# Fitting a nanobody to a charged helical surface

How do you grip a surface that is comfortable in water? Our site, on a phasin domain-containing protein from Halochromatium, consisted of helices rich in glutamate, aspartate and arginine, with smaller residues in between. A binder had to repay the cost of stripping water from those charges while fitting the spaces among them.

The target sequence was: MNLNDNMKTLNDLTNNSVERMTALGELNMKVAERMATRQMDLFGRWMEQGTKLMRAATEARGYSDLYKTQVDMTKEASEQMMAESKTSLQLATETRDEYRAWFEATMAEMRKGGGLVEATAKA

We began with this nanobody: QVQLVESGGGLVQAGGSLRLSCAASESIFGIRYMGWFRQAPGPEREFVATIRWNGGIQYYRNSVKGRFTISRDNAKNTVYLQMNNMKPEDTAVYYCAAIKSYYPVDARYADYWGQGTQVTVSS

Here is the predicted structure of the unmutated complex.
């Protein structure tokens, strides 16, 4: 094995590793944006619920009215929790699948690199 | 009033491709997401794909992930769905939706709907 063959092998492994790390960094930034957007949406929903609760408390005209309002708001909150659960599950599944794809692509590139290093060492 | 106009539906052979377009008649104040739901014979509209109107976050139903791609052109108030490698189970009426709510994968919380376009995949 001459010096030029060793230097080419090292350069290929380095470039491949940089490509894999760059792809991971881009994925991490995409996931971070996704999480930040969901947090902003959750805070917005929270503020809307708080406003509804305060309005109901200031406008109540007795126990019967307050009780009916609480029942209605509880039902609405339950439905919104289910809708939030669907959205959160979709986000988690998407995130898991994206990291799995990166891992599988990275392992495939490492197997190729391992075979090249082995062949080069034998020659 | 805001109207959503779908186009691009039709008949396709299994394995084929279609591209759906949906144009809003005017900008929608407070819009968070746009996208596509579909209804096969039956009572429910199921989530297909949605995209955040101001950002790069996309949601896909698991069964269409890797085959369908959602995109947008904010200058034209238009969302697109590229459907590749279509299967007979993709046969449905596809509805464009504009979403001001926090729940992009739940049809109950979509604010504006198109008229629907039939997509049929023959086996």
């Amino acid at each position: 094995m001459n010096l030029n063959d060793n230097m080419k092998t090292l350069n290929d492994l380095t470039n491949n590793s940089v490509e894999r790390m760059t792809a991971l960094g881009e994925l991490n930034m995409k996931v971070a944006e996704r999480m930040a957007t969901r947090q902003m949406d959750l805070f917005g929903r929270w503020m809307e619920q708080g406003t509804k609760l305060m309005r109901a408390a200031t406008e109540a005209r007795g126990y019967s009215d307050l009780y009916k309002t609480q029942v209605d708001m509880t039902k609405e909150a339950s439905e919104q929790m289910m809708a939030e659960s669907k959205t959160s599950l979709q986000l988690a599944t998407e995130t898991r699948d994206e990291y799995r794809a990166w891992f599988e692509a990275t392992m495939a590139e490492m197997r190729k690199g391992g075979g090249l290093v082995e062949a080069t060492a034998k020659a | 009033q805001v109207q959503l106009v779908e186009s691009g539906g039709g008949l396709v052979q299994a394995g084929g491709s279609l591209r759906l377009s949906c144009a809003a008649s005017e900008s929608i104040f407070g819009i968070r997401y746009m996208g596509w739901f579909r209804q096969a014979p039956g009572p429910e509209r199921e989530f297909v794909a949605t995209i955040r109107w101001n950002g790069g976050i996309q949601y896909y139903r698991n069964s269409v992930k890797g085959r369908f791609t959602i995109s947008r052109d904010n200058a034209k108030n238009t969302v697109y769905l590229q459907m590749n490698n279509m299967k007979p189970e993709d046969t449905a009426v596809y509805y464009c939706a504009a979403i001001k709510s926090y729940y992009p994968v739940d049809a109950r919380y979509a604010d504006y709907w198109g008229q629907g376009t039939q997509v049929t995949v023959s086996s």

Every complex here was modelled and every binding outcome predicted, with nothing measured. Numbering ran sequentially along each chain, without an antibody scheme. Each mutant was built from, and compared with, the best design so far, which I will call the baseline.

## 1. Positions 33 and 109

We tried tyrosine 33 to glutamate with tyrosine 109 to lysine, and predicted binding dropped sharply. In the starting nanobody, Tyr33 of CDR1 hydrogen-bonded to target Asp41, while Tyr109 of CDR3 lay against target Gln80 and Ala83. The mutant could not be placed reliably. Glutamate might have repelled Asp41, and lysine offered no flat ring, but the two effects could not be separated.

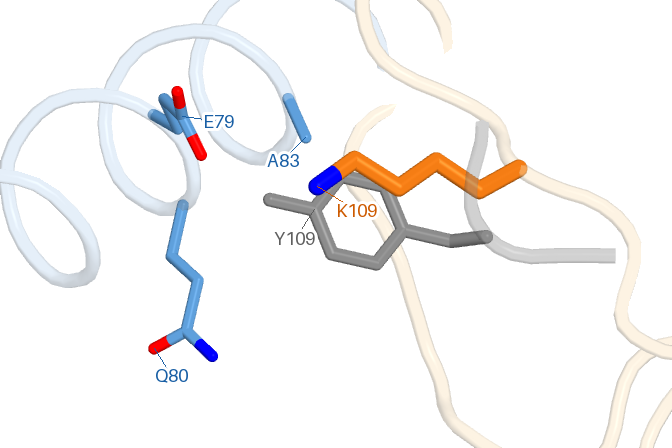
Tyrosine 109 to lysine, overlaid on the earlier pose near target Glu79, Gln80 and Ala83, with the old side chain gray, the new one orange and target residues blue. In every panel, a dashed line is a polar contact in that particular model; the text goes by what most predictions agree on, which may be fewer bonds.

## 2. Positions 33 and 56

Tyrosine 33 to tryptophan with glycine 56 to asparagine was expected to strengthen the complex, and this became the baseline. Trp33 only grazed target Asp41, giving up the hydrogen bond, while Asn56 in CDR2 formed a backbone hydrogen bond to target Glu33. Binder Ile57 also reached Glu33, Tyr59 traded target Thr87 for Glu94, and Tyr60 gained a backbone bond to Glu94. The interface seemed to have resettled, though this mutant could not say which substitution was responsible.

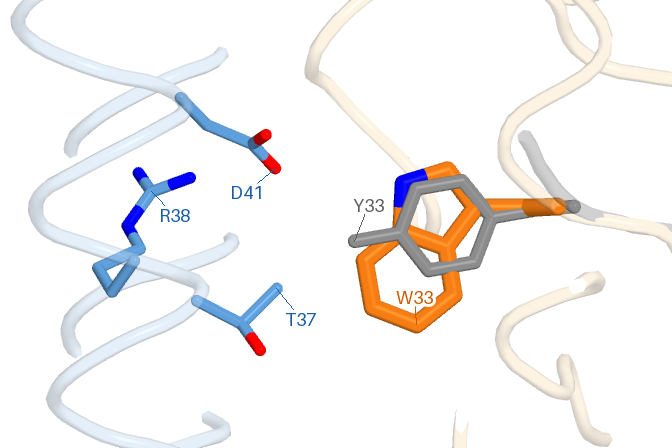
Tyrosine 33 to tryptophan, with target Thr37, Arg38 and Asp41.

## 3. Position 103

Between tyrosine 103 to leucine and the baseline, the predicted advantage went overwhelmingly to the baseline. This CDR3 tyrosine had rested against target Arg45, Gln80, Ala83 and Glu84, and with leucine no dependable arrangement emerged. Hydrophobicity alone was apparently insufficient, perhaps because a short, branched side chain could not span those residues.

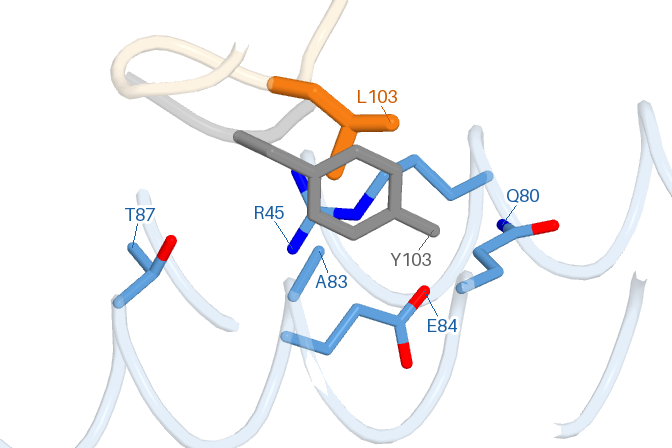
Tyrosine 103 to leucine, with target Arg45, Gln80, Ala83, Glu84 and Thr87.

## 4. Positions 59 and 103

After tyrosine 59 to phenylalanine and tyrosine 103 to isoleucine, the modelled binder held on more loosely than the baseline. Tyr59 in CDR2 had covered target Gln90, Leu91 and Glu94. Phenylalanine kept that ring without its hydroxyl, while isoleucine removed the ring at 103. The pose became uncertain, and although the leucine result cast suspicion on position 103, either substitution could have contributed.

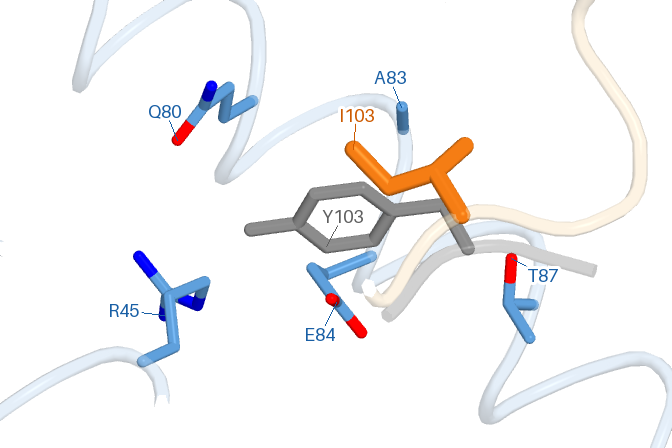
Tyrosine 103 to isoleucine, with target Arg45, Gln80, Ala83, Glu84 and Thr87.

## 5. Position 56

According to the model, asparagine 56 to glycine left binding about the same. The hydrogen bond to target Glu33 survived, as a backbone interaction could. This reversal also isolated Trp33, suggesting that the tryptophan had supplied the earlier gain. The baseline kept Asn56.

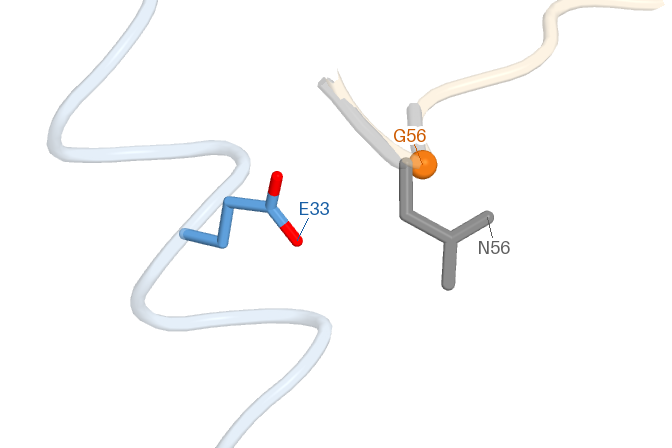
Asparagine 56 to glycine, with target Glu33.

## 6. Position 109

We tried tyrosine 109 to leucine, and computed binding fell steeply. The tyrosine had packed against target Gln80 and Ala83 and hydrogen-bonded to the backbone at Glu79 and Gln80. With leucine, the model found no convincing complex. A ring tipped with a hydroxyl plausibly did two jobs here, and leucine lacked both the reach and the polar group.

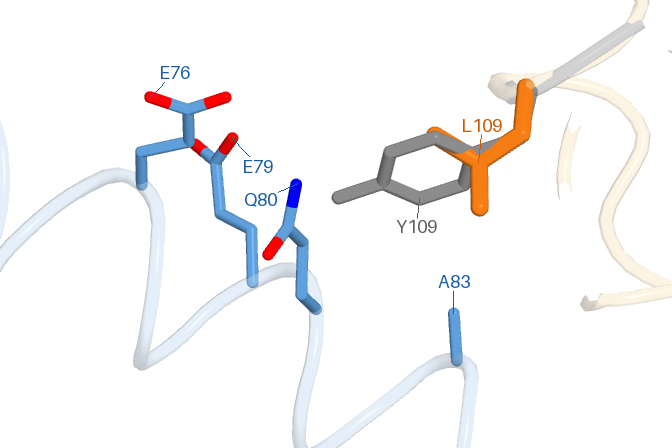
Tyrosine 109 to leucine, overlaid on the earlier pose near target Glu76, Glu79, Gln80 and Ala83.

## 7. Position 102

Tyrosine 102 to glycine was expected to weaken the complex greatly. This CDR3 residue had lain along target Asp41, Gly44, Arg45 and Glu48, hydrogen-bonding to Glu48. Having no side chain, target Gly44 presumably left room for the ring to sit close to the helix. Removing that ring, and perhaps loosening the loop, left the binder without a well-defined position.

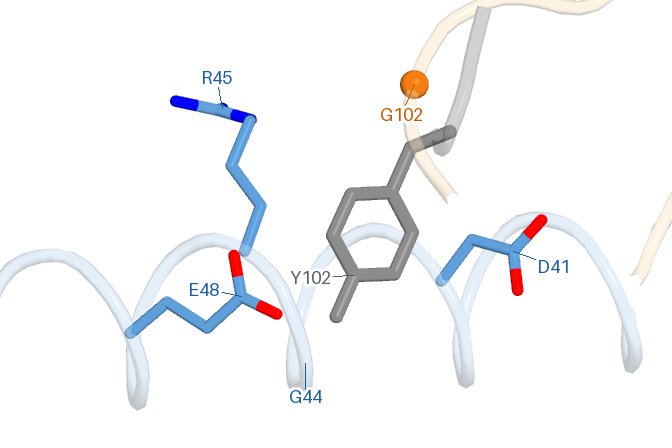
Tyrosine 102 to glycine, overlaid on the earlier pose near target Asp41, Gly44, Arg45 and Glu48.

## 8. Position 103

Set against tyrosine 103 to arginine, the baseline had a wide predicted lead. You might imagine arginine pairing with target Glu84, but the tyrosine's neighbours also included the positively charged Arg45. No trustworthy pose appeared, suggesting that length and charge could not replace the ring's packing.

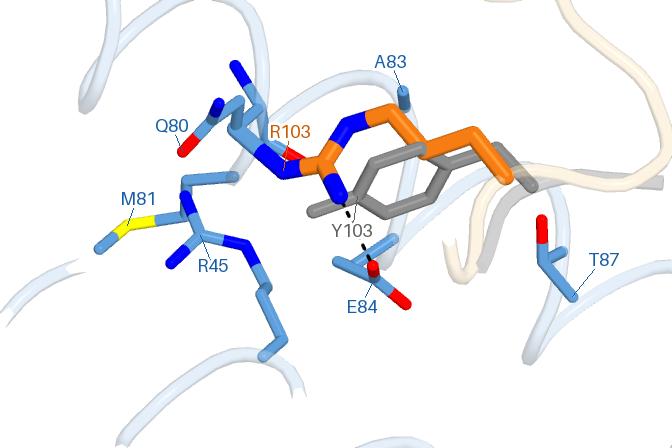
Tyrosine 103 to arginine, with target Arg45, Gln80, Met81, Ala83, Glu84 and Thr87.

## 9. Position 59

After tyrosine 59 to lysine, the binder's predicted grip was far looser, and its placement was unresolved. Target Glu94 offered a possible charge partner, but the tyrosine had also covered Gln90 and the hydrophobic Leu91. A thin, flexible, charged chain was probably a poor cover for that patch.

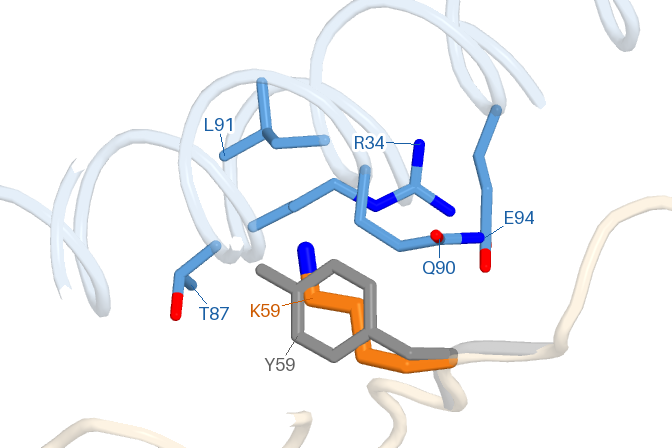
Tyrosine 59 to lysine, overlaid on the earlier pose near target Arg34, Thr87, Gln90, Leu91 and Glu94.

## 10. Positions 58 and 101

According to the model, glutamine 58 to threonine with serine 101 to glycine increased binding, and we carried both forward. In CDR2, Gln58 had brushed target Lys30 and Glu94, whereas Thr58 brushed only Glu94. Position 101 in CDR3 made no lasting contact before or after. Elsewhere, binder Tyr103 gained a hydrogen bond to target Gln80, and Asn56 lost its bond to Glu33. Glycine may have let the loop settle, but direct contacts did not explain the gain, and neither substitution was tested alone.

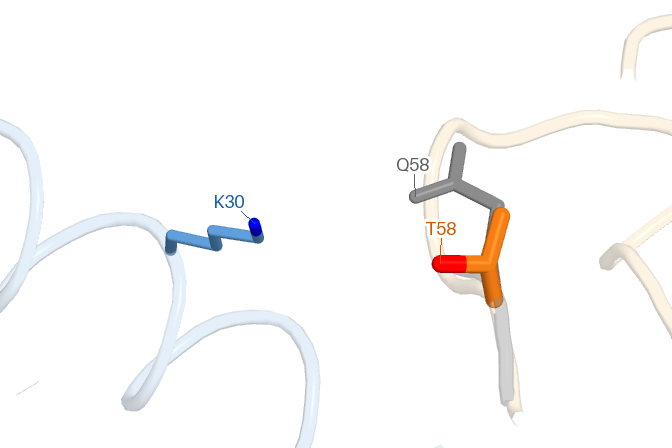
Glutamine 58 to threonine, with target Lys30.

## 11. Position 103

We tried tyrosine 103 to asparagine, and modelled binding plunged. The tyrosine now hydrogen-bonded to target Gln80 as well as packing there. Asparagine could make hydrogen bonds too, but was probably too short and small to do the same work, and the model settled on no clear pose.

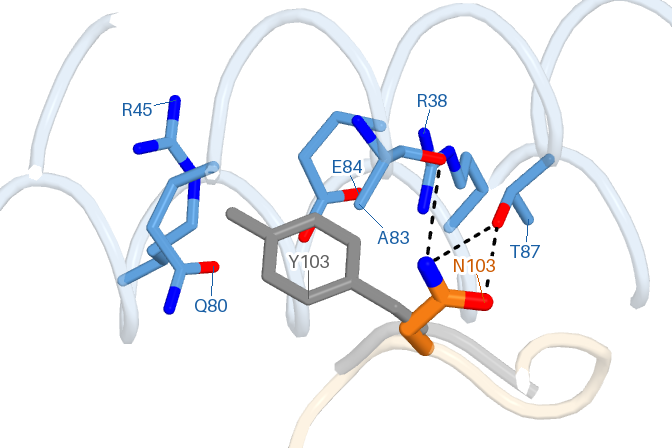
Tyrosine 103 to asparagine, with target Arg38, Arg45, Gln80, Ala83, Glu84 and Thr87.

## 12. Positions 56 and 108

Asparagine 56 to leucine with arginine 108 to lysine was expected to weaken the complex severely. Asn56 had made only glancing contact with target Glu33, and Arg108 in CDR3 sat near the like charge of target Lys86. Those contacts did not explain why the mutant lacked a credible pose. One of the original residues may have supported its loop's shape.

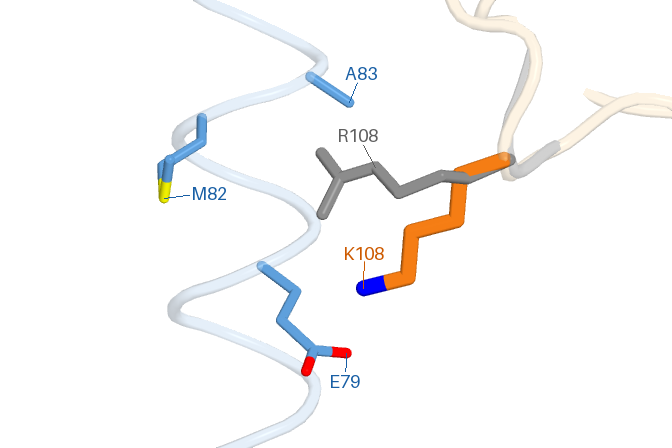
Arginine 108 to lysine, overlaid on the earlier pose near target Glu79, Met82 and Ala83.

## 13. Position 57

Between isoleucine 57 to valine and the baseline, the predicted advantage went to the mutant, which became the new baseline. Valine, one carbon smaller, packed against the same target residues, Glu33, Arg34 and Thr37. Meanwhile binder Trp33 gained a hydrogen bond to Asp41, Asn56 recovered its backbone bond to Glu33, and Lys65 bonded to the backbone of Glu94. Trimming CDR2 seemed to let the surrounding residues sit better.

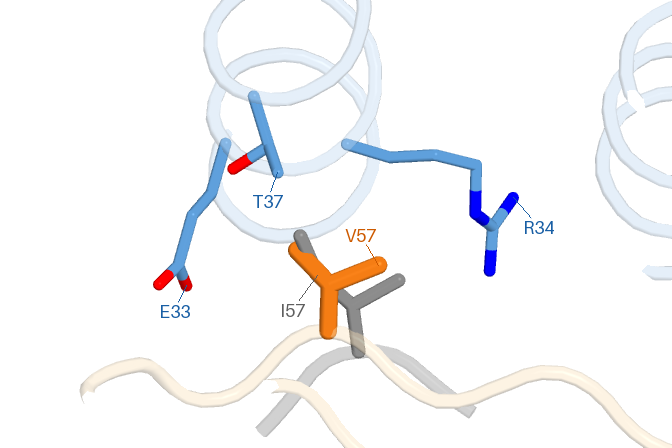
Isoleucine 57 to valine, with target Glu33, Arg34 and Thr37.

## 14. Positions 57 and 109

After valine 57 to isoleucine and tyrosine 109 to aspartate, the modelled binder held on much more loosely. Ile57 kept the same neighbours, but Asp109 no longer held target Gln80 and Ala83. Binder Trp33 lost its contacts with Thr37 and Asp41, and Asn56 its bond to Glu33, although Lys65 gained packing against Glu94 and a salt bridge to Asp97. Undoing the valine probably explained some of the loss. The rest plausibly came from replacing a ring with a short acid near target Glu79.

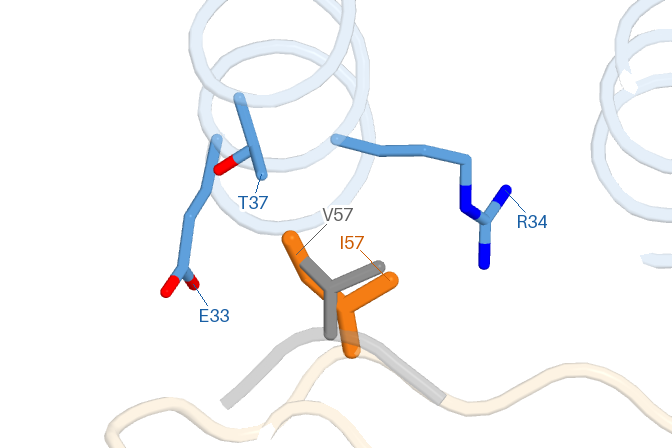
Valine 57 to isoleucine, with target Glu33, Arg34 and Thr37.

## 15. Position 103

According to the model, tyrosine 103 to arginine decreased binding drastically in this newer baseline too. The tyrosine had by now hydrogen-bonded to both target Arg45 and Gln80. Arginine again gave no reliable complex, so the intervening substitutions had apparently not made this spot more accommodating.

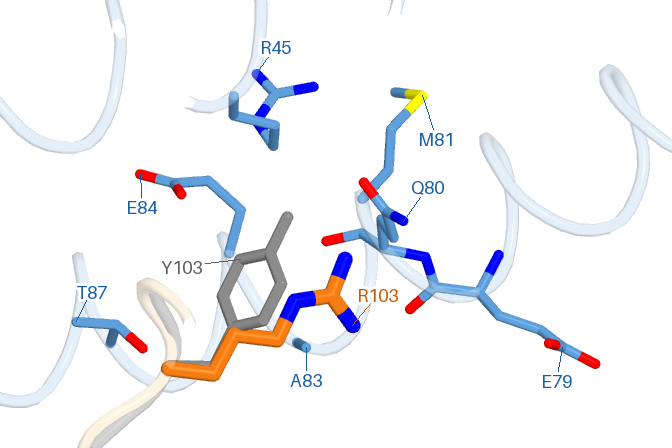
Tyrosine 103 to arginine, overlaid on the earlier pose near target Arg45, Glu79, Gln80, Met81, Ala83, Glu84 and Thr87.

## 16. Positions 32 and 103

We tried arginine 32 to tryptophan with tyrosine 103 to threonine, and predicted binding fell heavily. Arg32 in CDR1 had formed a salt bridge with target Asp41, which tryptophan could not supply, and threonine offered a hydroxyl without tyrosine's ring or reach. The pose was again in doubt, and the loss could not be divided between them.

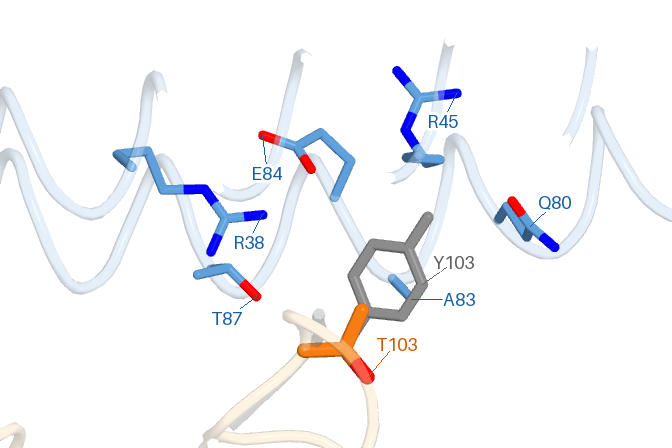
Tyrosine 103 to threonine, overlaid on the earlier pose near target Arg38, Arg45, Gln80, Ala83, Glu84 and Thr87.

## What this target asked of a binder

The best design was mutant 13, carrying Trp33, Asn56, Val57, Thr58 and Gly101. It had a confidently modelled interface and was predicted to bind far better than the starting nanobody.

Its sequence was: QVQLVESGGGLVQAGGSLRLSCAASESIFGIRWMGWFRQAPGPEREFVATIRWNGNVTYYRNSVKGRFTISRDNAKNTVYLQMNNMKPEDTAVYYCAAIKGYYPVDARYADYWGQGTQVTVSS

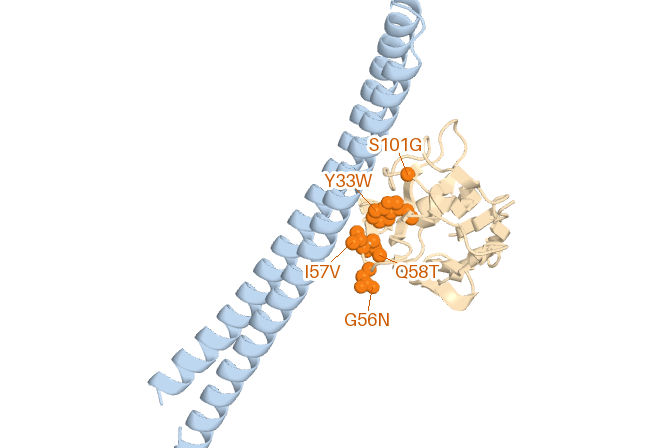
The final complex, with the target pale blue, the binder pale orange and side chains that differ from the start as orange spheres.

So how do you grip this surface? The predictions favored tyrosines: binder Tyr102 over target Gly44 and Arg45, Tyr103 between Arg45 and Gln80, Tyr109 against Gln80 and Ala83, and Tyr59 over Gln90 and Leu91. Every mutant that replaced one of these fared worse, although other aromatics were never tested alone there.

Around them, the models favored tryptophan at binder position 33 and a compact valine at 57, both near target Thr37, while 56 accepted glycine or asparagine. Binder Arg32 and Arg52 paired with target Asp41, and Asp106 with Lys86, though none was tested singly.

What the predictions discouraged was trading a tyrosine for an aliphatic, small or charged side chain, even with an opposite charge nearby. They favored keeping the rings and making modest adjustments around them.